Engineer: The target is the MTTase N-terminal domain of tRNA-2-methylthio-N(6)-dimethylallyladenosine synthase from Xylella fastidiosa. The site is a largely helical surface rich in lysine and arginine.

Target sequence: GKLFIKTHGCQMNEYDSAKMADVLTTTEALELTDNPEEADIILINTCSIREKAQEKVFSQLGRWRALKTNGRDVIIGVGGCVASQEGETIVKRAPYVDLVFGPQTLHRLPDMIRARRE

Starting 90-residue minibinder: GPAQKAALDALFDDIKKKDDAYVEKAIKNGEANTDKMLGKLKDIFLNAVEKYDLEGDKRNEIINAIKGAKTIDQLLDEMLDAIMDLIDAQ

The predicted pose of the binder on its target:
């Protein structure tokens, strides 16, 4: 399958995103793409508690929602420190998000994806 | 300044509303691929920028972010980041 990772924020998130890409492409038969419209898995990794930065994330999630409603089997995940702090808010506002993970649960991401695919 | 910050805040909110409306229309029409709509979305956002009394350098920075985007994902990213950075600089 194909994996798209969007990274917002600090250098720590860039590091975490690179780590996510390495793990998933190595262990899950996933190939990176720079086009979310062809992805089977879309992950956004962000670490900002600012209101406008959160609104930007929800705007991007909303755009990817259209991919799911067009009958595609797309997994959408939100990660980063915002997911650790605001996970319930994210799920309430964007119920189409399939996965929420934080920096400390990054190692569980392959298991979460497998469970979702089955 | 405070007037420029207020204009930038209002522009951000206006763009968010317009993008939300665009997404809802795409869902209603069953459209998943929005790359063909990139030009229309750019026009919507460029028109929105012109509504606000922004200093020329600030306006041009936002316009350049809009015009330079090659995908809708990049457009949202670059345009909104430009606006937020300008707000922070006020």
């Amino acid at each position: 399958g194909k994996l798209f990772i969007k990274t917002h924020g600090c250098q720590m998130n860039e590091y975490d995103s690179a780590k996510m890409a390495d793990v998933l492409t190595t262990t899950e038969a996933l190939e990176l793409t720079d086009n979310p419209e062809e992805a089977d898995i879309i992950l956004i990794n962000t670490c900002s508690i600012r209101e406008k930065a959160q609104e930007k994330v929800f705007s991007q999630l909303g755009r990817w929602r259209a991919l799911k409603t067009n009958g595609r089997d797309v997994i959408i995940g939100v990660g980063g420190c915002v997911a650790s702090q605001e996970g319930e808010t994210i799920v309430k506002r964007a119920p189409y998000v399939d996965l929420v993970f934080g920096p400390q649960t990054l190692h569980r991401l392959p298991d979460m994806i497998r469970a979702r695919r089955e | 300044g405070p007037a420029q910050k207020a204009a930038l805040d209002a522009l951000f909110d206006d763009i968010k509303k317009k993008d939300d409306a665009y997404v809802e229309k795409a869902i209603k029409n069953g459209e998943a691929n929005t790359d063909k709509m990139l030009g229309k979305l750019k026009d919507i956002f460029l028109n929105a920028v012109e509504k606000y009394d922004l200093e020329g350098d600030k306006r041009n920075e936002i316009i350049n972010a809009i015009k330079g985007a090659k995908t809708i994902d990049q457009l949202l990213d670059e345009m909104l980041d430009a606006i937020m950075d300008l707000i922070d600089a006020q």

Analyst: All structures and binding outcomes here are computed predictions, not measurements. Binder helices 1 and 4 lie along the target from R50 to A66, combining hydrophobic packing with salt bridges. Each step is compared with the parent, the best design so far.

Engineer: Is the D9→E/K16→Q variant going to bind the target worse?

Analyst: No, it is predicted to bind slightly better, and becomes the parent. In helix 1, E9 trades a salt bridge with target K52 for packing. Q16 replaces the bridge to target E55 with hydrogen bonds to E55 and S59, and removes a positive charge near target R93. That may help, though neither substitution is isolated.

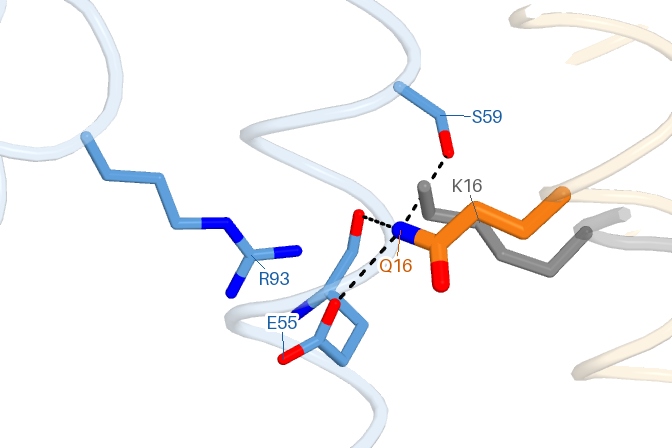
K16→Q, with the old side chain gray, the new one orange, and target E55, S59 and R93 blue. Each close-up shows one of several predicted models, with close polar atoms joined by dashes; the text follows the consensus of the predictions, so the two can differ.

Engineer: Label Q16→H/V23→D as gain, loss or neutral for binding.

Analyst: A large predicted loss, with no reliable placement of the binder. In the parent, Q16 hydrogen-bonds to target E55 and S59, while V23, further along helix 1, rests against target G62 and R63. Histidine may miss those bonds, and aspartate may be costly to bury.

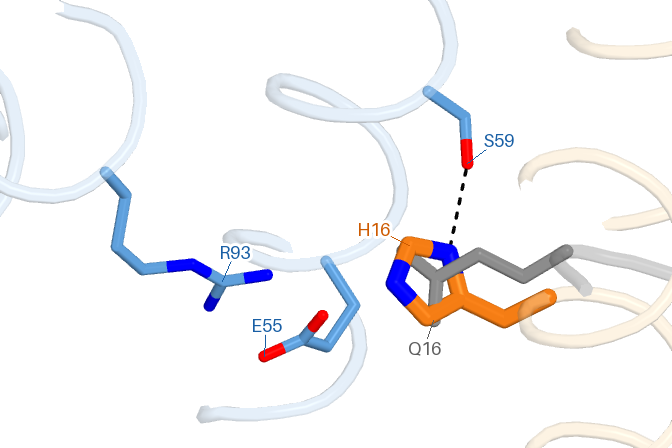
Q16→H with target E55, S59 and R93.

Engineer: Explain what F12→W/I27→V does to binding.

Analyst: It is predicted to impair binding, so the parent stays. In helix 1, W12 gains a hydrogen bond to target E55 but loses packing against K56, and the shorter V27 no longer reaches target R65. Binder Q16 also loses its bonds to E55, so the larger ring may disturb its neighbors.

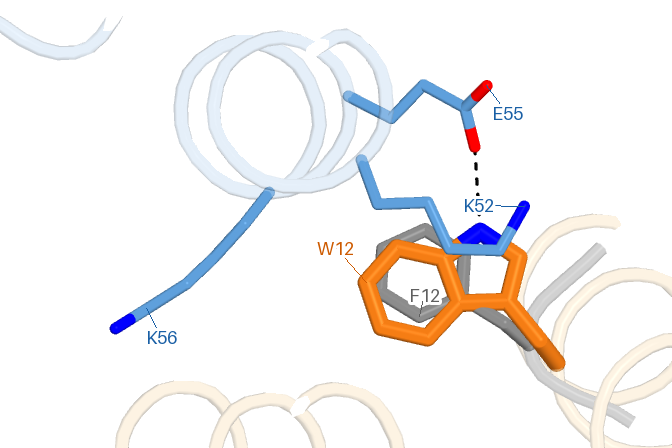
F12→W with target K52, E55 and K56.

Engineer: Is the interaction likely to be reinforced by D19→F/A32→P?

Analyst: Yes, slightly, by prediction, and both carry forward. F19 in helix 1 gives up a salt bridge to target R63 and lies against S59 and R63, while binder D35 and D73 now pair with that arginine. Loop residue P32 loses contact with target N70. Plausibly, R63 accepts an aromatic neighbor while other acids balance its charge.

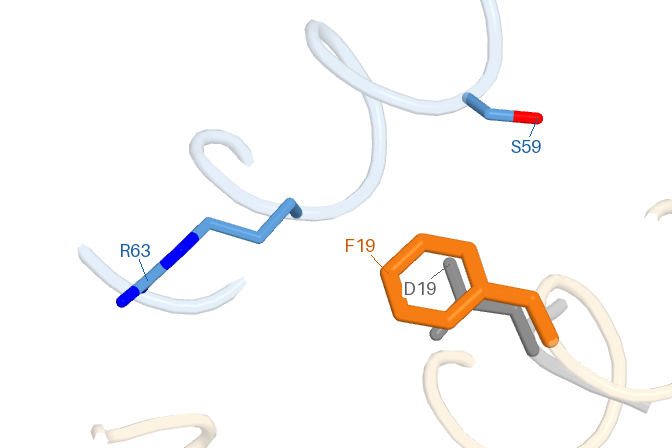
D19→F with target S59 and R63.

Engineer: True or false: I27→D/M84→D would cost some binding.

Analyst: True: the predicted loss is large, and no dependable complex emerges. The parent's I27 touches target R65, A66 and T69, and M84 in helix 4 covers target R50, K52 and A53. Despite the positive charges nearby, short carboxylates probably cannot replace that nonpolar packing.

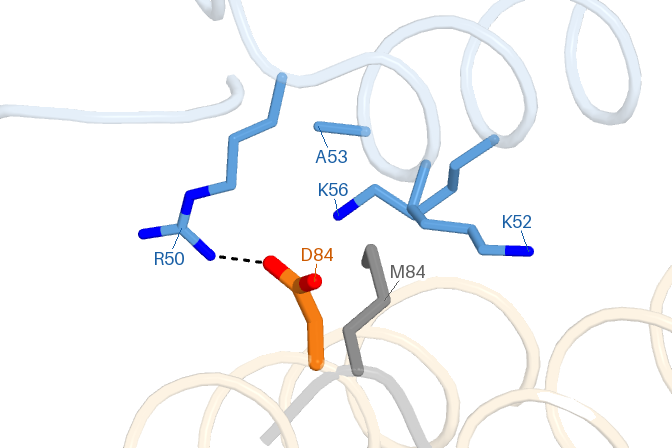
M84→D with target R50, K52, A53 and K56.

Engineer: Will F12→S/L80→D bind worse?

Analyst: Yes, far worse in the prediction, which leaves the docking uncertain. Binder F12 and helix 4's L80 normally lean on target K52 and K56, respectively. Lysine has a long hydrocarbon stem, which small polar replacements would probably cover poorly.

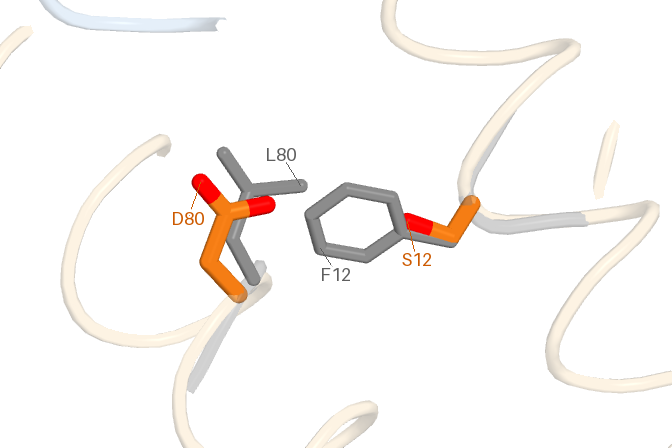
F12→S/L80→D, with the old binder overlaid on the new pose and no target residue near enough to draw.

Engineer: Gain, loss or neutral for D77→S/L80→D?

Analyst: A large computed loss, without a trustworthy pose. The parent's D77, in helix 4, bridges to target K6 and K56 and hydrogen-bonds to Q60. Serine removes that charge, while D80 replaces the leucine against K56. L80→D recurs in failed designs, but never alone.

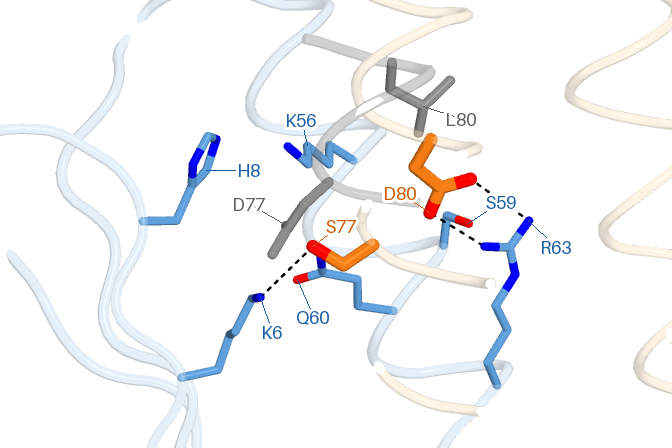
D77→S/L80→D with target K6, H8, K56, S59, Q60 and R63.

Engineer: What does F12→D/D13→Q/D35→K do to binding?

Analyst: It sharply impairs predicted binding, leaving the new contacts unknown. In the parent, F12 and D13 hold target K52 through packing and charge, and D35 in helix 2 pairs with target R63. The substitutions remove the ring, neutralize one acid and reverse the other's charge, any of which could matter.

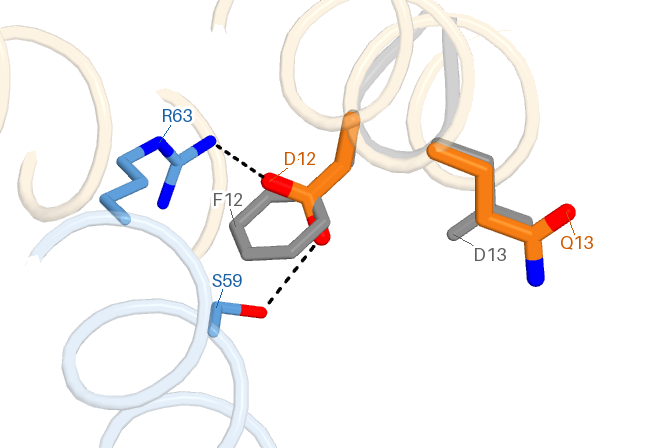
F12→D/D13→Q with target S59 and R63, the old binder overlaid on the new pose.

Engineer: Is Q16→I/K51→D likely to strengthen the interaction?

Analyst: No, it is expected to undermine it badly, and the binder finds no convincing position. Isoleucine's side chain cannot make Q16's hydrogen bonds to target S59 and the E55 backbone. Binder K51, in helix 2, has no consistent target contact, so contacts cannot explain its share.

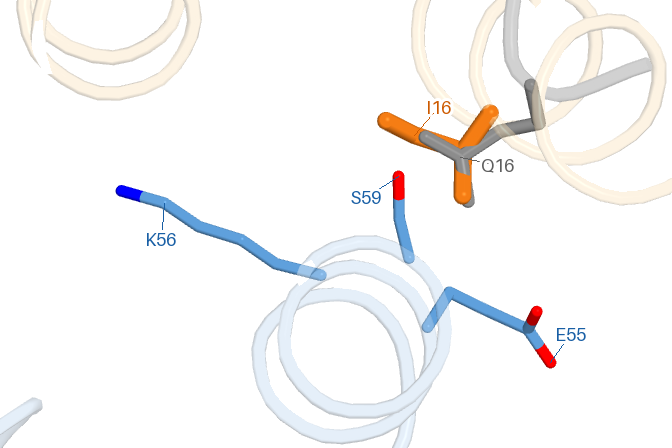
Q16→I with target E55, K56 and S59.

Engineer: True or false: Q16→W/G30→T/L76→H would sacrifice some binding.

Analyst: True, a great deal by prediction, with no credible docking. Tryptophan may crowd Q16's polar site. Threonine could strain the loop where G30 grazes target N70, and histidine may fit poorly where helix 4's L76 meets target Q60 and R63. Their effects cannot be separated.

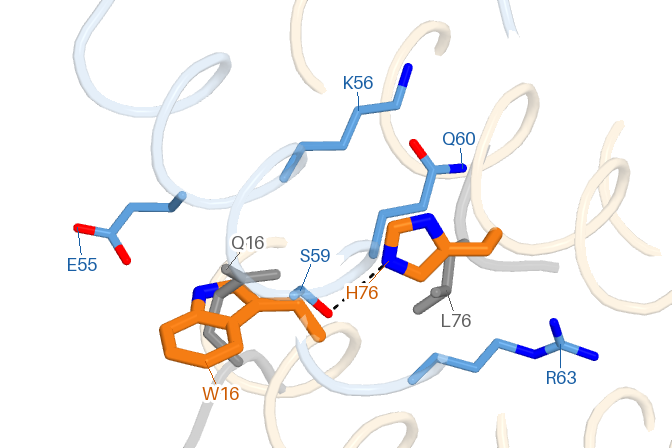
Q16→W/L76→H with target E55, K56, S59, Q60 and R63.

Engineer: Is T34→K/I72→W/D81→E going to bind worse?

Analyst: Yes, modelled binding is far worse and the arrangement unreliable. The parent's loop residue T34 touches target E37; in helix 4, I72 rests on target R63 and D81 bridges to target K56. Every replacement is larger, so crowding is one possible cause.

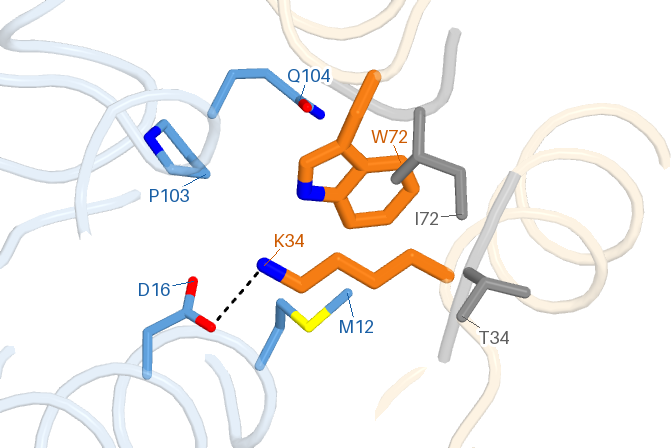
T34→K/I72→W with target M12, D16, P103 and Q104, the old binder overlaid on the new pose.

Engineer: How would you label E9→D/N33→D: gain, loss or neutral?

Analyst: Neutral in the prediction, so neither is kept. D9 restores the salt bridge to target K52, but loop residue D33 loses asparagine's packing against target A66 and its backbone hydrogen bond to R63. These effects may cancel.

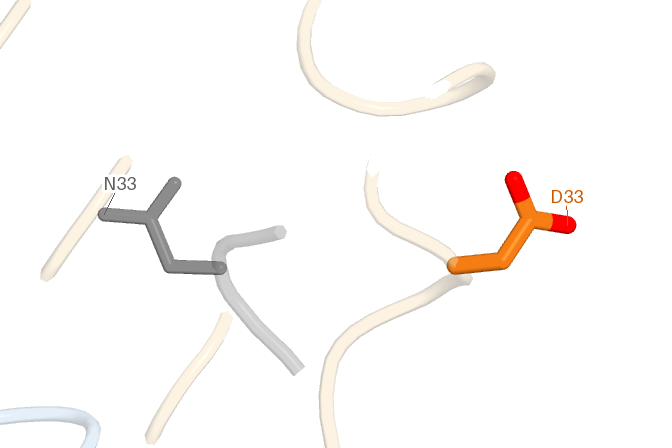
N33→D, with the old binder overlaid on the new pose and no target residue within drawing range.

Engineer: Explain the effect of E9→D/N33→L/D85→E.

Analyst: It enhances predicted binding, and all three enter the parent. D9 again bridges to target K52. L33 keeps the backbone hydrogen bond to target R63 and packing against A66, and adds a backbone-to-backbone bond with A66. Binder G30 gains a backbone hydrogen bond to target N70, while E85 in helix 4 makes no lasting contact. The previous step shares D9, so a better-seated loop is the likely difference, although E85 could contribute.

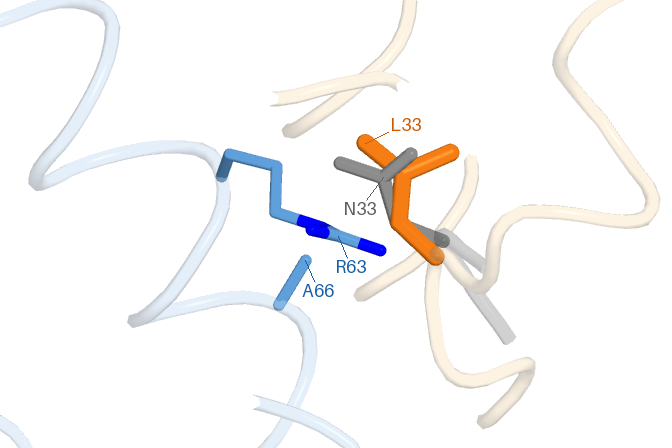
N33→L with target R63 and A66.

Engineer: Is D20→N/A65→V likely to reinforce the interaction?

Analyst: No, predicted binding stays about the same, and the parent stands. N20 in helix 1 only brushes target S59, which D20 did not steadily contact. Binder position 65, in helix 3, has no stable target partner with either side chain.

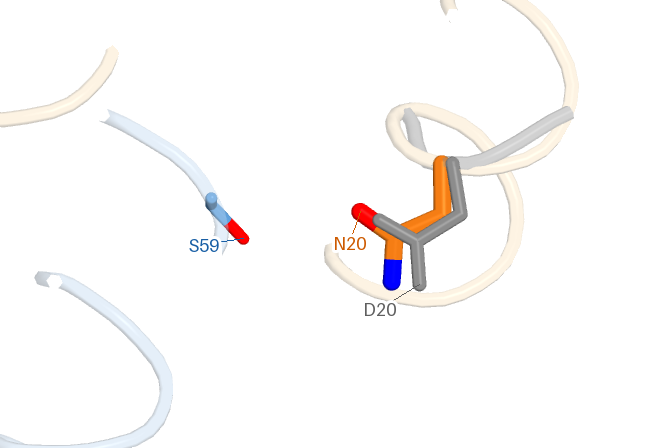
D20→N with target S59.

Engineer: True or false: Q16→K/F19→N would cost the binder some binding.

Analyst: False; predicted binding is about equal, and the parent stays. K16 exchanges glutamine's hydrogen bonds for packing and a salt bridge with target E55, again near positive R93. N19 loses the ring's packing and just skims target S59, while binder L76 regains contact with target R63. The trades may balance.

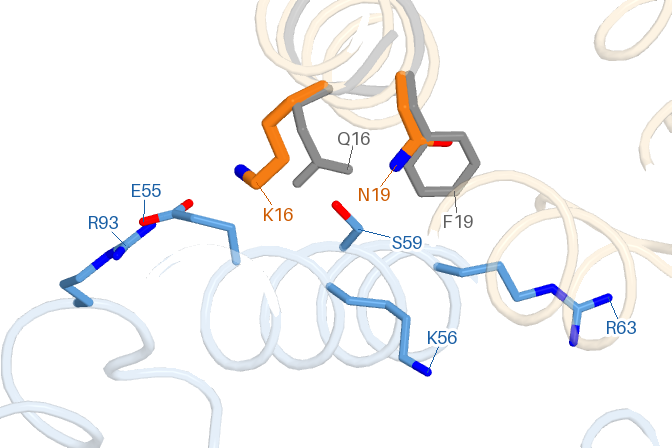
Q16→K/F19→N with target E55, K56, S59, R63 and R93.

Engineer: Which design is best overall?

Analyst: The one carrying K16→Q/D19→F/A32→P/N33→L/D85→E, with position 9 back to aspartate. It is predicted to bind far better than the start, with moderate confidence in its interface.

Its sequence: GPAQKAALDALFDDIQKKFDAYVEKAIKNGEPLTDKMLGKLKDIFLNAVEKYDLEGDKRNEIINAIKGAKTIDQLLDEMLDAIMELIDAQ

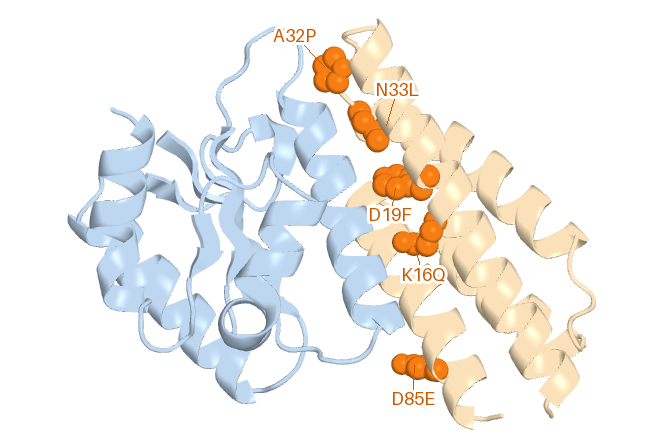
The final complex, with the target pale blue, the binder pale orange and side chains differing from the start as orange spheres.

Engineer: What does this target want from a binder?

Analyst: The predictions favor nonpolar packing along its lysines and arginines, with acids meeting their charged tips. Binder F12 and M84 cover target K52, L80 covers K56, and F19 and I72 cover R63, while binder V23, I27 and L76 extend the packing. Among the binder's acids, D9 and D13 pair with target K52, D77 and D81 with K56, D35 and D73 with R63, E24 with R65, and D88 with R50.

They also favor flexible, polar glutamine or lysine at binder position 16, and leucine at 33 with its backbone bonded to target A66. Position 19 appears more tolerant. They disfavor swapping the hydrophobic positions for aspartate or serine, removing paired acids, and placing rings or branched side chains at 16. Because substitutions always come in groups here, these preferences remain inferences.